Nanobody designs against the DinB protein of Brevibacillus fluminis

The site on the damage-inducible protein DinB from Brevibacillus fluminis posed a mixed chemical problem. Exposed strand backbone and aliphatic side chains lay among acidic residues, next to a polar loop, and a binder would have to compensate for the water it displaced from any polar group it covered. All structures and outcomes here were computed predictions, and none was measured at the bench.

Target sequence: MYDFHIWANLTMLNYLQELPAGMYEQELTSVFPTISSVMPHIYVTDRCWLEIMNGTNMSEALEHSNQIKEEIAKAGIADLKELFSQSAEKYREFFATHENMDAAIVVDNPYAGVRENSYAQIVLQVVNHATYHRGNITAMLRQLGHPSTMTEYALYWYTK

Starting nanobody (VHH): QVKLEESGGGLVQAGGSLRLSCAASERLFDNYLVAWFRQAPGAEREFVAVISWKSGSTYYADSVKGRFTISRDNAKVTVYLQMNNLKREDTAVYFCAVSKGVIRVRGGNRADYWGQGTQVTVSS

Predicted complex (target, then binder):
């Protein structure tokens, strides 16, 4: 699943890099105000979950996310590719040091309360969250009159 | 450095009740989690219950849900475990644990600070 996540995000970034001038930043009425705001949100959220898995409480991890999100939102696609690559490297390091992904942590969600989740459930959430928002991008592209691209898991099976 | 002292353990008949206390040596901050774990003879230590210091939100292991209640007293910097309808399988050393961050409860236990434990023995 995580290798799919890397492939899917990179595939989307490559596609967005080829958009007509101005379309990436064009304002529209949707879940996000611009296509350019979506991939930065995915990156910041990925980073947040990794902090939590490494032991940071959720409230603190969310605060760290809020501190960087405006800067990350301004990043160009080339910078975003590098940020996602660095994030993937840190996730792979986590996997190398945590062989039992069925191990579970208790996390205090400031909005929903205390809950137990396995590392596997959290990584699935990371992949699912990004898939959800890449779906938003495909809808936004069509709203702007541009062809969309598919980055769903079944397509990944045919790239190997 | 948070030091934790458990008390209230002892011998009790099946069906009886005990209240465990965990006193912290210094103020706990809002983002801390406080948990109880237990270890029966020959078994791995297992999660029992957890409380958010700030919100009072709680979470319980299935084996104790409905019988045990975790609570806190912010002024005394103390967490309690009220254990009702005790069973022989509840016999264990009970540990208090605190973490600023998350607490690992399955696949090994991890928390920032641990108490020494207090023995609970349930007789038939």
């Amino acid at each position: 699943m995580y290798d799919f996540h890397i492939w899917a995000n990179l595939t989307m970034l490559n596609y967005l890099q080829e958009l007509p001038a101005g379309m990436y930043e064009q304002e529209l009425t949707s879940v996000f105000p611009t296509i350019s705001s979506v991939m930065p949100h995915i990156y910041v959220t990925d980073r947040c979950w990794l902090e939590i898995m490494n032991g940071t409480n959720m409230s603190e991890a969310l605060e760290h996310s809020n501190q960087i999100k405006e800067e990350i939102a301004k990043a160009g696609i080339a910078d975003l590719k590098e940020l996602f690559s660095q994030s993937a490297e840190k996730y792979r390091e986590f996997f190398a040091t945590h062989e039992n992904m069925d191990a579970a942590i208790v996390v205090d969600n400031p909005y929903a309360g205390v809950r137990e989740n396995s590392y596997a459930q959290i990584v699935l959430q990371v992949v699912n969250h990004a898939t959800y928002h890449r779906g938003n991008i495909t809808a936004m592209l069509r709203q702007l009159g541009h062809p969309s691209t598919m980055t769903e898991y079944a397509l990944y099976w045919y790239t190997k | 450095q948070v030091k934790l002292e458990e008390s209230g353990g002892g011998l009790v008949q099946a069906g009886g009740s005990l209240r465990l206390s965990c006193a912290a040596s210094e103020r706990l901050f809002d983002n801390y989690l406080v948990a109880w774990f237990r270890q029966a003879p020959g078994a791995e230590r297992e999660f029992v219950a957890v409380i958010s210091w700030k919100s009072g939100s709680t979470y319980y292991a299935d084996s104790v849900k409905g019988r045990f209640t975790i609570s806190r007293d912010n002024a005394k910097v103390t967490v309690y475990l009220q254990m009702n309808n005790l069973k022989r399988e509840d016999t264990a050393v009970y540990f208090c644990a605190v973490s600023k961050g998350v607490i690992r409860v399955r696949g090994g236990n991890r928390a920032d600070y641990w108490g020494q434990g207090t023995q609970v023995t349930v007789s038939s």

Residues were numbered sequentially along each chain, without an antibody numbering scheme. In the starting model, the binder's third hypervariable loop, CDR3, paired its backbone with target Gly55, Ala104 and Val106. CDR1 and CDR2 covered target Asn57, Val106, Asp108 and the stretch from Val114 to Glu116. Each design was made from the best one so far, the incumbent, and compared with it.

Design 1. Once Arg104→Lys was made, the predicted interaction with the target stayed about as it was. Both side chains rested against target Ile105, suggesting that either long, positively charged residue could serve here. The starting design remained the incumbent.

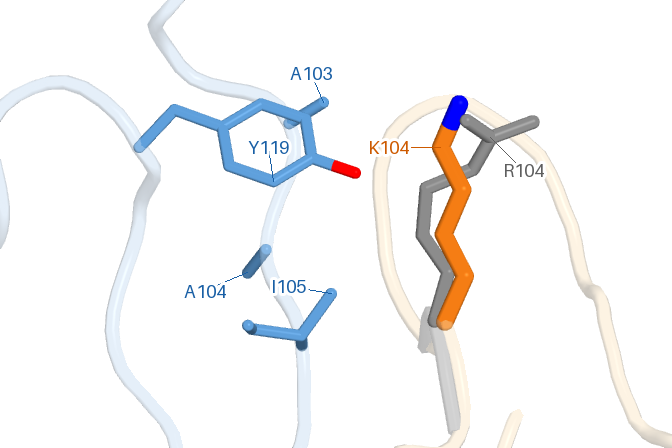
Arg104→Lys beside target Ile105 and Tyr119, with the old side chain gray, the new one orange and target residues blue. These views use one predicted model apiece and draw its polar contacts as dashes; the description keeps to bonds found in a majority of the models.

Design 2. Predicted binding after Lys100→Arg was essentially unchanged. The lysine had only grazed target Asn57, whereas the arginine formed a salt bridge with target Glu60. An exposed ion pair may gain little over the same charges in water, which could explain the lack of benefit. The mutation was not kept.

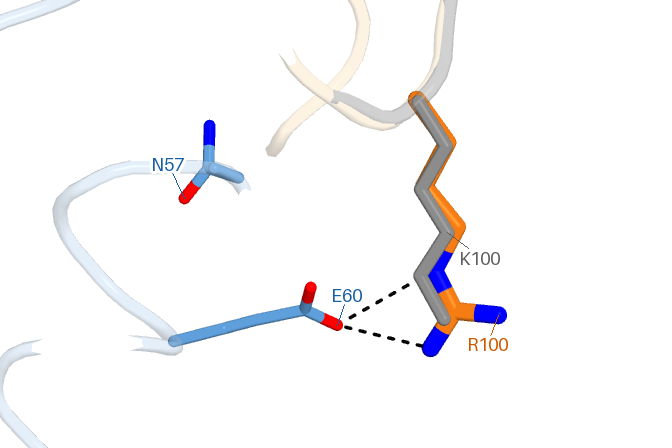
Lys100→Arg with target Asn57 and Glu60.

Design 3. Lys100→Arg + Gly101→Arg was tried, and modelled binding rose. Binder Arg100 again paired with target Glu60, and its backbone now hydrogen-bonded to target Asn57. Where the glycine had scarcely met the target loop, binder Arg101 lay against target Gly55 and bonded to the backbone of target Asn54. Binder Leu33 lost contact with target Val106. Since Lys100→Arg alone had been neutral, the gain appeared to need Arg101, by itself or with its neighbor. This design became the incumbent.

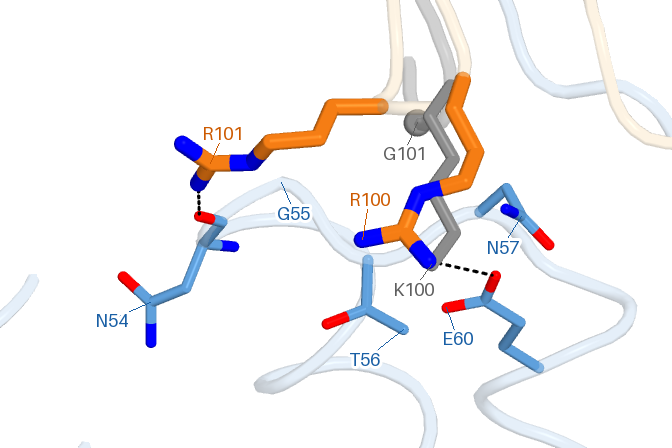
Lys100→Arg + Gly101→Arg with target Asn54, Gly55, Asn57 and Glu60.

Design 4. The computed affinity of Ser57→Leu + Arg101→Tyr came out far behind the incumbent's. The binder could not be placed reliably, so no new contacts could be read. The mutations removed side chains that had hydrogen-bonded to the target backbone at Val114 and Asn54, respectively, and either loss might have mattered. Both were discarded.

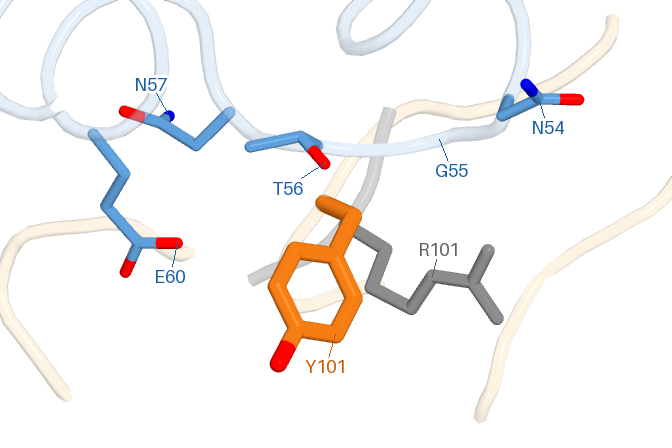
Arg101→Tyr with target Asn54, Gly55, Asn57 and Glu60.

Design 5. The prediction for Arg101→Phe was much weaker binding, and the arginine stayed. The phenyl ring still covered target Gly55 but could not donate a hydrogen bond to the backbone of target Asn54. Covering this loop therefore seemed insufficient without arginine's hydrogen bond, its charge, or both.

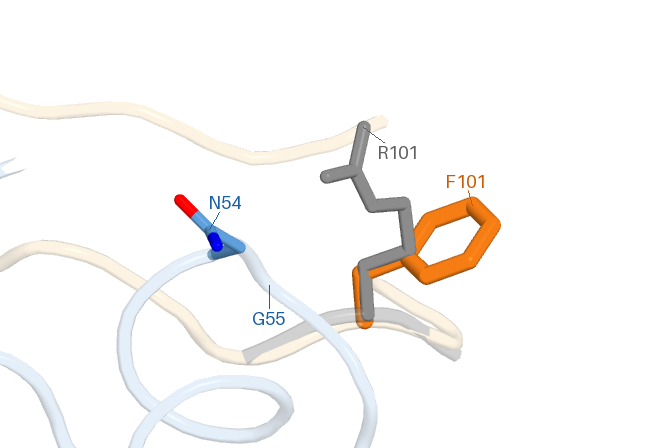
Arg101→Phe beside target Asn54 and Gly55.

Design 6. With Val102→Gln in place, the modelled interaction was undermined. Glutamine kept valine's backbone bond to target Gly55 and its packing against target Gly55 and Ile105, and added hydrogen bonds to the target's Met53 backbone and Tyr119. Elsewhere, binder Arg101 lost its packing on target Gly55, while target Val106 lost binder Val105 and gained binder Leu33 and Ile103. The longer side chain may have reached new partners at the expense of the surrounding fit. It was not adopted.

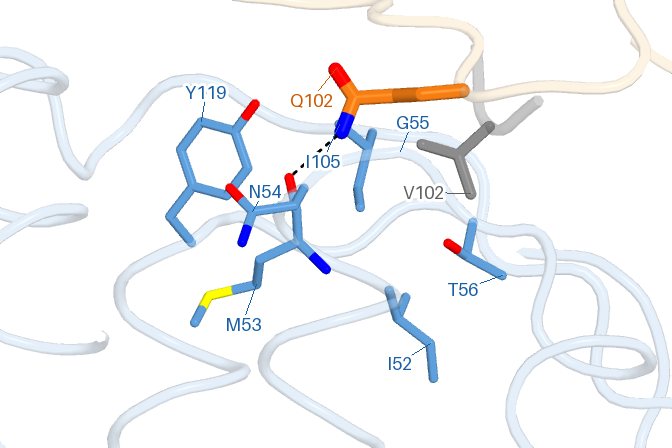
Val102→Gln among target Met53, Gly55, Ile105 and Tyr119.

Design 7. Expected binding after Leu33→Phe + Ser52→Thr was reduced, and the incumbent stood. Phenylalanine kept leucine's contact with target Asp108 and also reached target Val106. Threonine merely leaned on that aspartate, where serine had hydrogen-bonded to it, and binder Ser57 lost its bond to the target Val114 backbone. Crowding a carboxylate while removing its polar partner was a plausible cost, although neither mutation was tested alone.

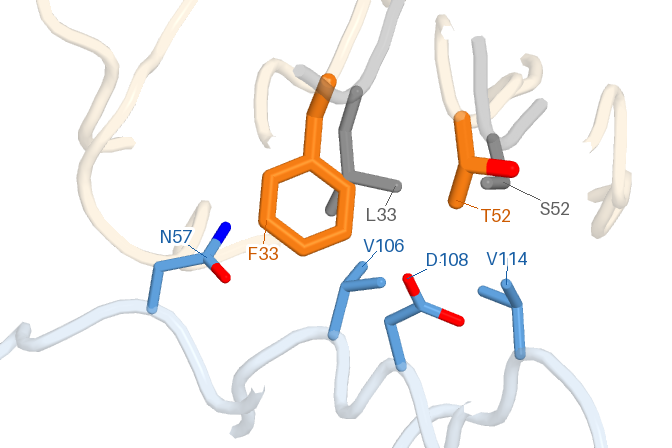
Leu33→Phe + Ser52→Thr with target Val106, Asp108 and Val114.

Design 8. When Leu33→Asn + Tyr59→Phe was tried, predicted binding dropped sharply. Binder residue 33 left target Asp108 to hydrogen-bond with target Asn57. Binder Phe59 still lay along target Val114 to Glu116 and added target Val106, but had no hydroxyl to bond with the glutamate. Binder Ser52 lost its bond to target Asp108, and binder Val50 came away from target Val106. New hydrogen bonds from binder Asn31 and Arg104 apparently could not compensate, and the pair was dropped.

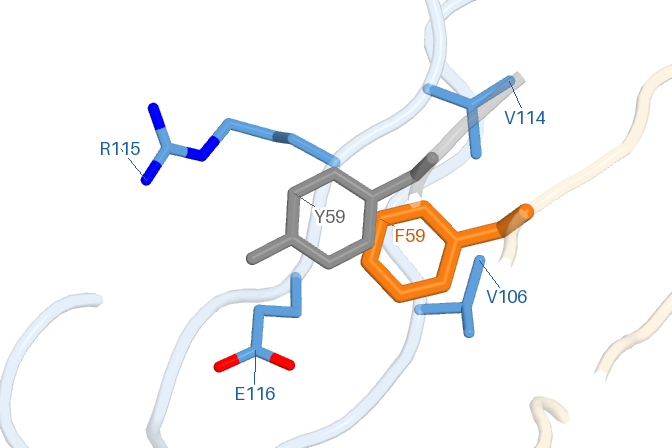
Tyr59→Phe against target Val106, Val114, Arg115 and Glu116.

Design 9. Set against the incumbent, Tyr59→Arg + Val102→Ala fell far behind in computed affinity. Binder Arg59 made a salt bridge with target Glu116 but gave up the ring's packing on target Val114 and Arg115. Binder Ala102 kept valine's partners with a smaller side chain, and the backbone of binder Arg100 lost its bond to target Asn57. Poorer packing at either position might have been responsible, and neither mutation was kept.

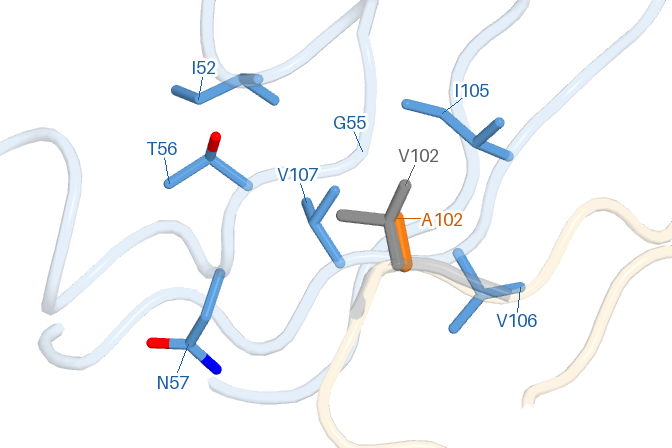
Val102→Ala near target Gly55, Asn57 and Ile105.

Design 10. Arg104→Glu was predicted to make binding much weaker. Glutamate exchanged the packing on target Ile105 for a hydrogen bond to target Tyr119, while binder Asn31 gained contact with target Asn57. Because lysine had been tolerated, the likely costs were the lost packing and the reversed charge facing an acidic target. Arginine was retained.

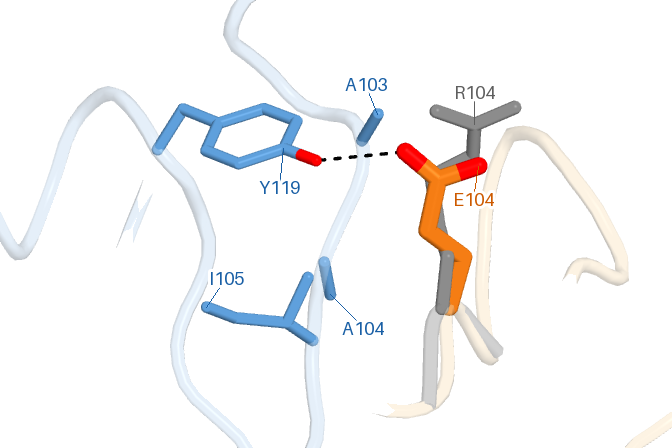
Arg104→Glu with target Ile105 and Tyr119.

Design 11. Once Val102→Asn + Val105→Ile was introduced, the predicted interaction was strengthened. Binder Asn102 preserved valine's contacts and added hydrogen bonds to the target backbone at Ile52, Gly55 and Thr56. Binder Ile105 kept the backbone pairing with target Ala104 and the same packing partners, while binder Asn31 and Leu33 gained contact with target Asn57 and Val106, respectively. An amide shorter than glutamine may have suited the loop better, but its contribution could not be separated from isoleucine's. Both entered the incumbent.

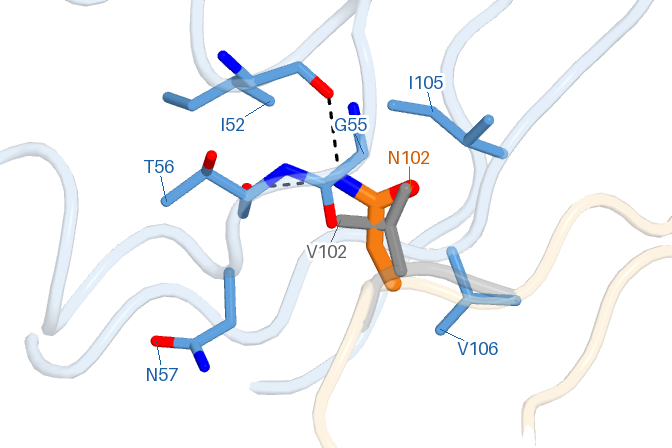
Val102→Asn among target Ile52, Gly55, Thr56 and Ile105.

Design 12. Modelled binding after Leu33→Thr was improved, and the mutation was carried forward. Leucine had touched target Val106 and Asp108. Threonine touched only the aspartate, and binder Ile103 now settled against target Val106. A smaller, partly polar residue may have been a better neighbor for the carboxylate, though no hydrogen bond between them appeared.

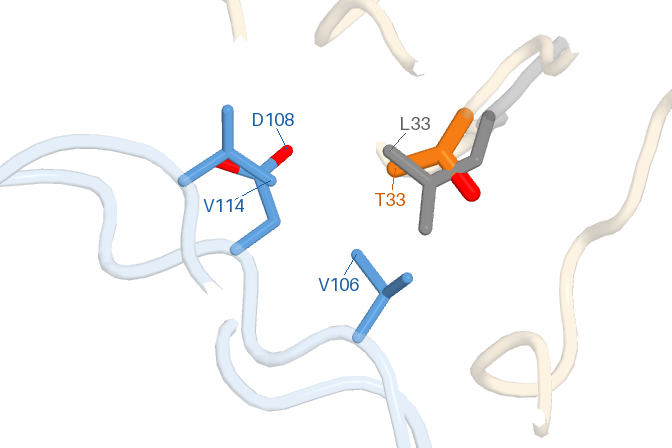
Leu33→Thr beside target Val106, Asp108 and Val114.

Design 13. Thr58→Leu + Ile105→Val was tried, and computed binding fell steeply. Binder residue 58 only brushed target Val114 in either form, and binder residue 105 kept its contacts with target Ala104 and Glu116. Binder Ser57 did lose its bond to the target Val114 backbone, but the contacts did not clearly explain so large a drop or assign it to one mutation. The incumbent stood.

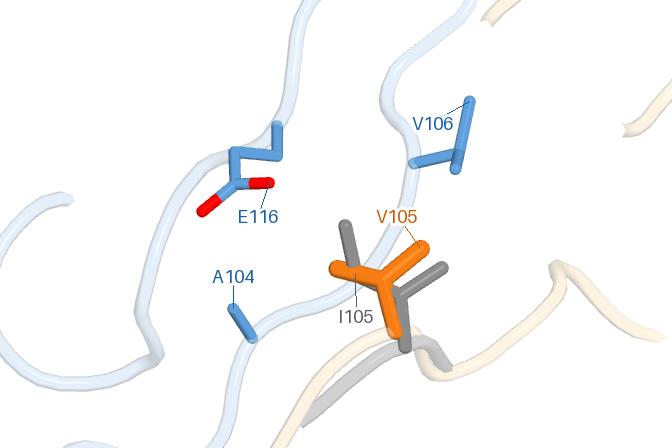
Ile105→Val with target Ala104, Val106 and Glu116.

Design 14. The predicted affinity of Arg104→Lys, now made in the current incumbent, came out about even. As in design 1, lysine reproduced arginine's contact with target Ile105, so the tolerance seemed to have survived the nearby changes in CDR3. Arginine stayed.

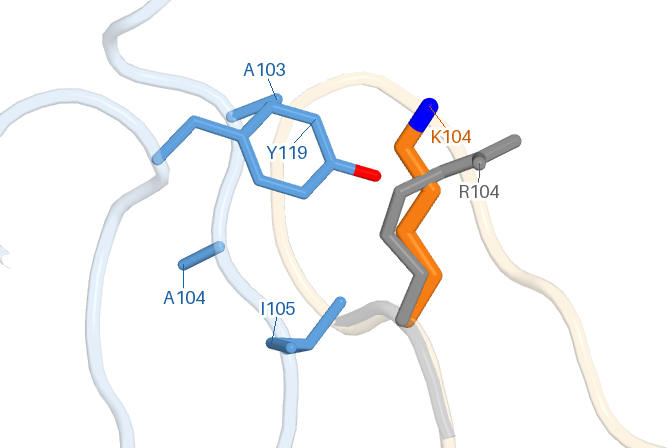
Arg104→Lys near target Ala104, Ile105 and Tyr119.

Design 15. By the prediction, Arg106→Lys + Gly107→Pro made binding weaker. Lysine kept the contacts with target Ala104 and the salt bridge to target Glu116, but lacked arginine's bond to the target Asp102 backbone. Proline pressed against target Ala103, which glycine had hardly reached, and the binder's Asn102 side chain lost its bond to target Gly55. Either lysine's more limited hydrogen bonding or a stiffer loop could have been the cause. Both mutations were set aside.

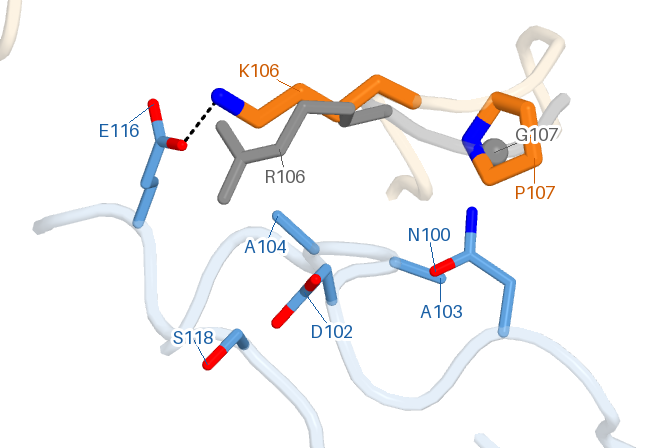
Arg106→Lys + Gly107→Pro with target Asp102, Ala103, Ala104 and Glu116.

Design 16. Once Ile103→Gly + Ile105→Tyr was made, the modelled interaction was severely undermined, and no dependable bound arrangement emerged. The two isoleucines had paired backbones with target Val106 and Ala104, respectively, and packed against them. Glycine might have loosened this strand pairing, and tyrosine might have been too bulky, but neither idea was tested separately. The incumbent was retained.

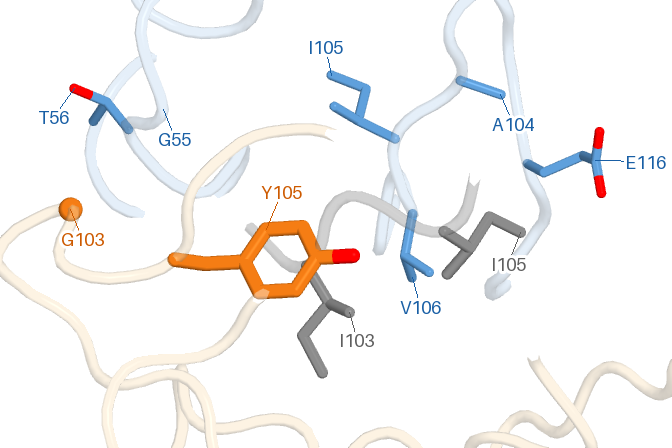
Ile103→Gly + Ile105→Tyr laid onto the earlier design's pose, with target Ala104, Val106 and Glu116.

Design 17. Predicted binding after Arg104→Tyr was greatly reduced, and the mutation was rejected. Tyrosine kept the packing on target Ile105 and bonded to target Tyr119, but side-chain hydrogen bonds were lost from binder Tyr59 to target Glu116 and from binder Asn102 to target Gly55. Together with the lysine and glutamate results, this suggested that the position needed a flexible, positive side chain as well as packing.

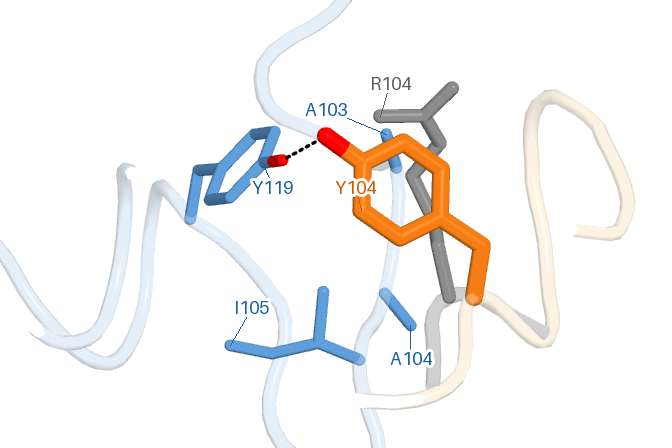
Arg104→Tyr beside target Ile105 and Tyr119.

The best design overall was design 12, which carried Leu33→Thr + Lys100→Arg + Gly101→Arg + Val102→Asn + Val105→Ile. Its predicted binding was far better than the starting nanobody's, and its interface was modelled with confidence.

Final sequence: QVKLEESGGGLVQAGGSLRLSCAASERLFDNYTVAWFRQAPGAEREFVAVISWKSGSTYYADSVKGRFTISRDNAKVTVYLQMNNLKREDTAVYFCAVSRRNIRIRGGNRADYWGQGTQVTVSS

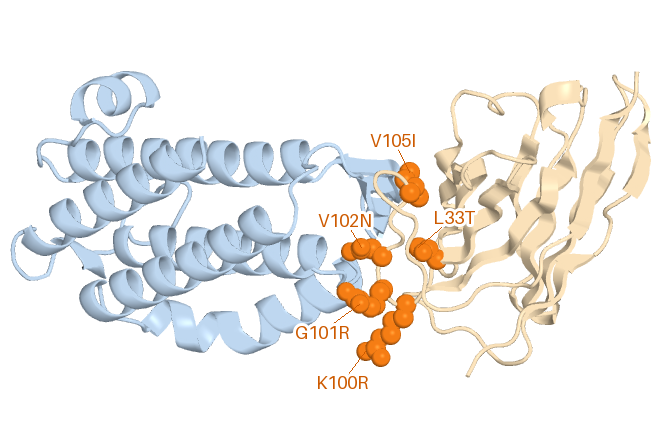
The whole final complex, with the target pale blue, the binder pale orange and side chains that differ from the start as orange spheres.

Taken together, the predictions favored a binder that satisfied the target's exposed backbone. In CDR3, Ile103 and Ile105 supplied branched aliphatic residues that paired with the target strand at Val106 and Ala104. Hydrogen-bond donors faced the target loop around Gly55: arginine at binder position 101, alongside Arg100, and a short amide at 102, which was tested only together with Ile105. Binder position 104 accepted arginine or lysine over target Ile105, and binder Arg106 linked the target's Asp102 backbone and Glu116.

Outside CDR3, the favored binder placed small Thr33 and hydrogen-bonding Ser52 beside target Asp108, Ser57 on the target Val114 backbone, and Tyr59 across the strand leading to target Glu116. Support for those serines and the tyrosine came only from their contacts and from paired mutations. The predictions disfavored aromatic rings at binder positions 101 and 104, an acid at 104 and glutamine at 102. Added contacts were a poor guide by themselves, since several designs that gained a hydrogen bond or salt bridge while disturbing existing contacts were predicted to bind more weakly.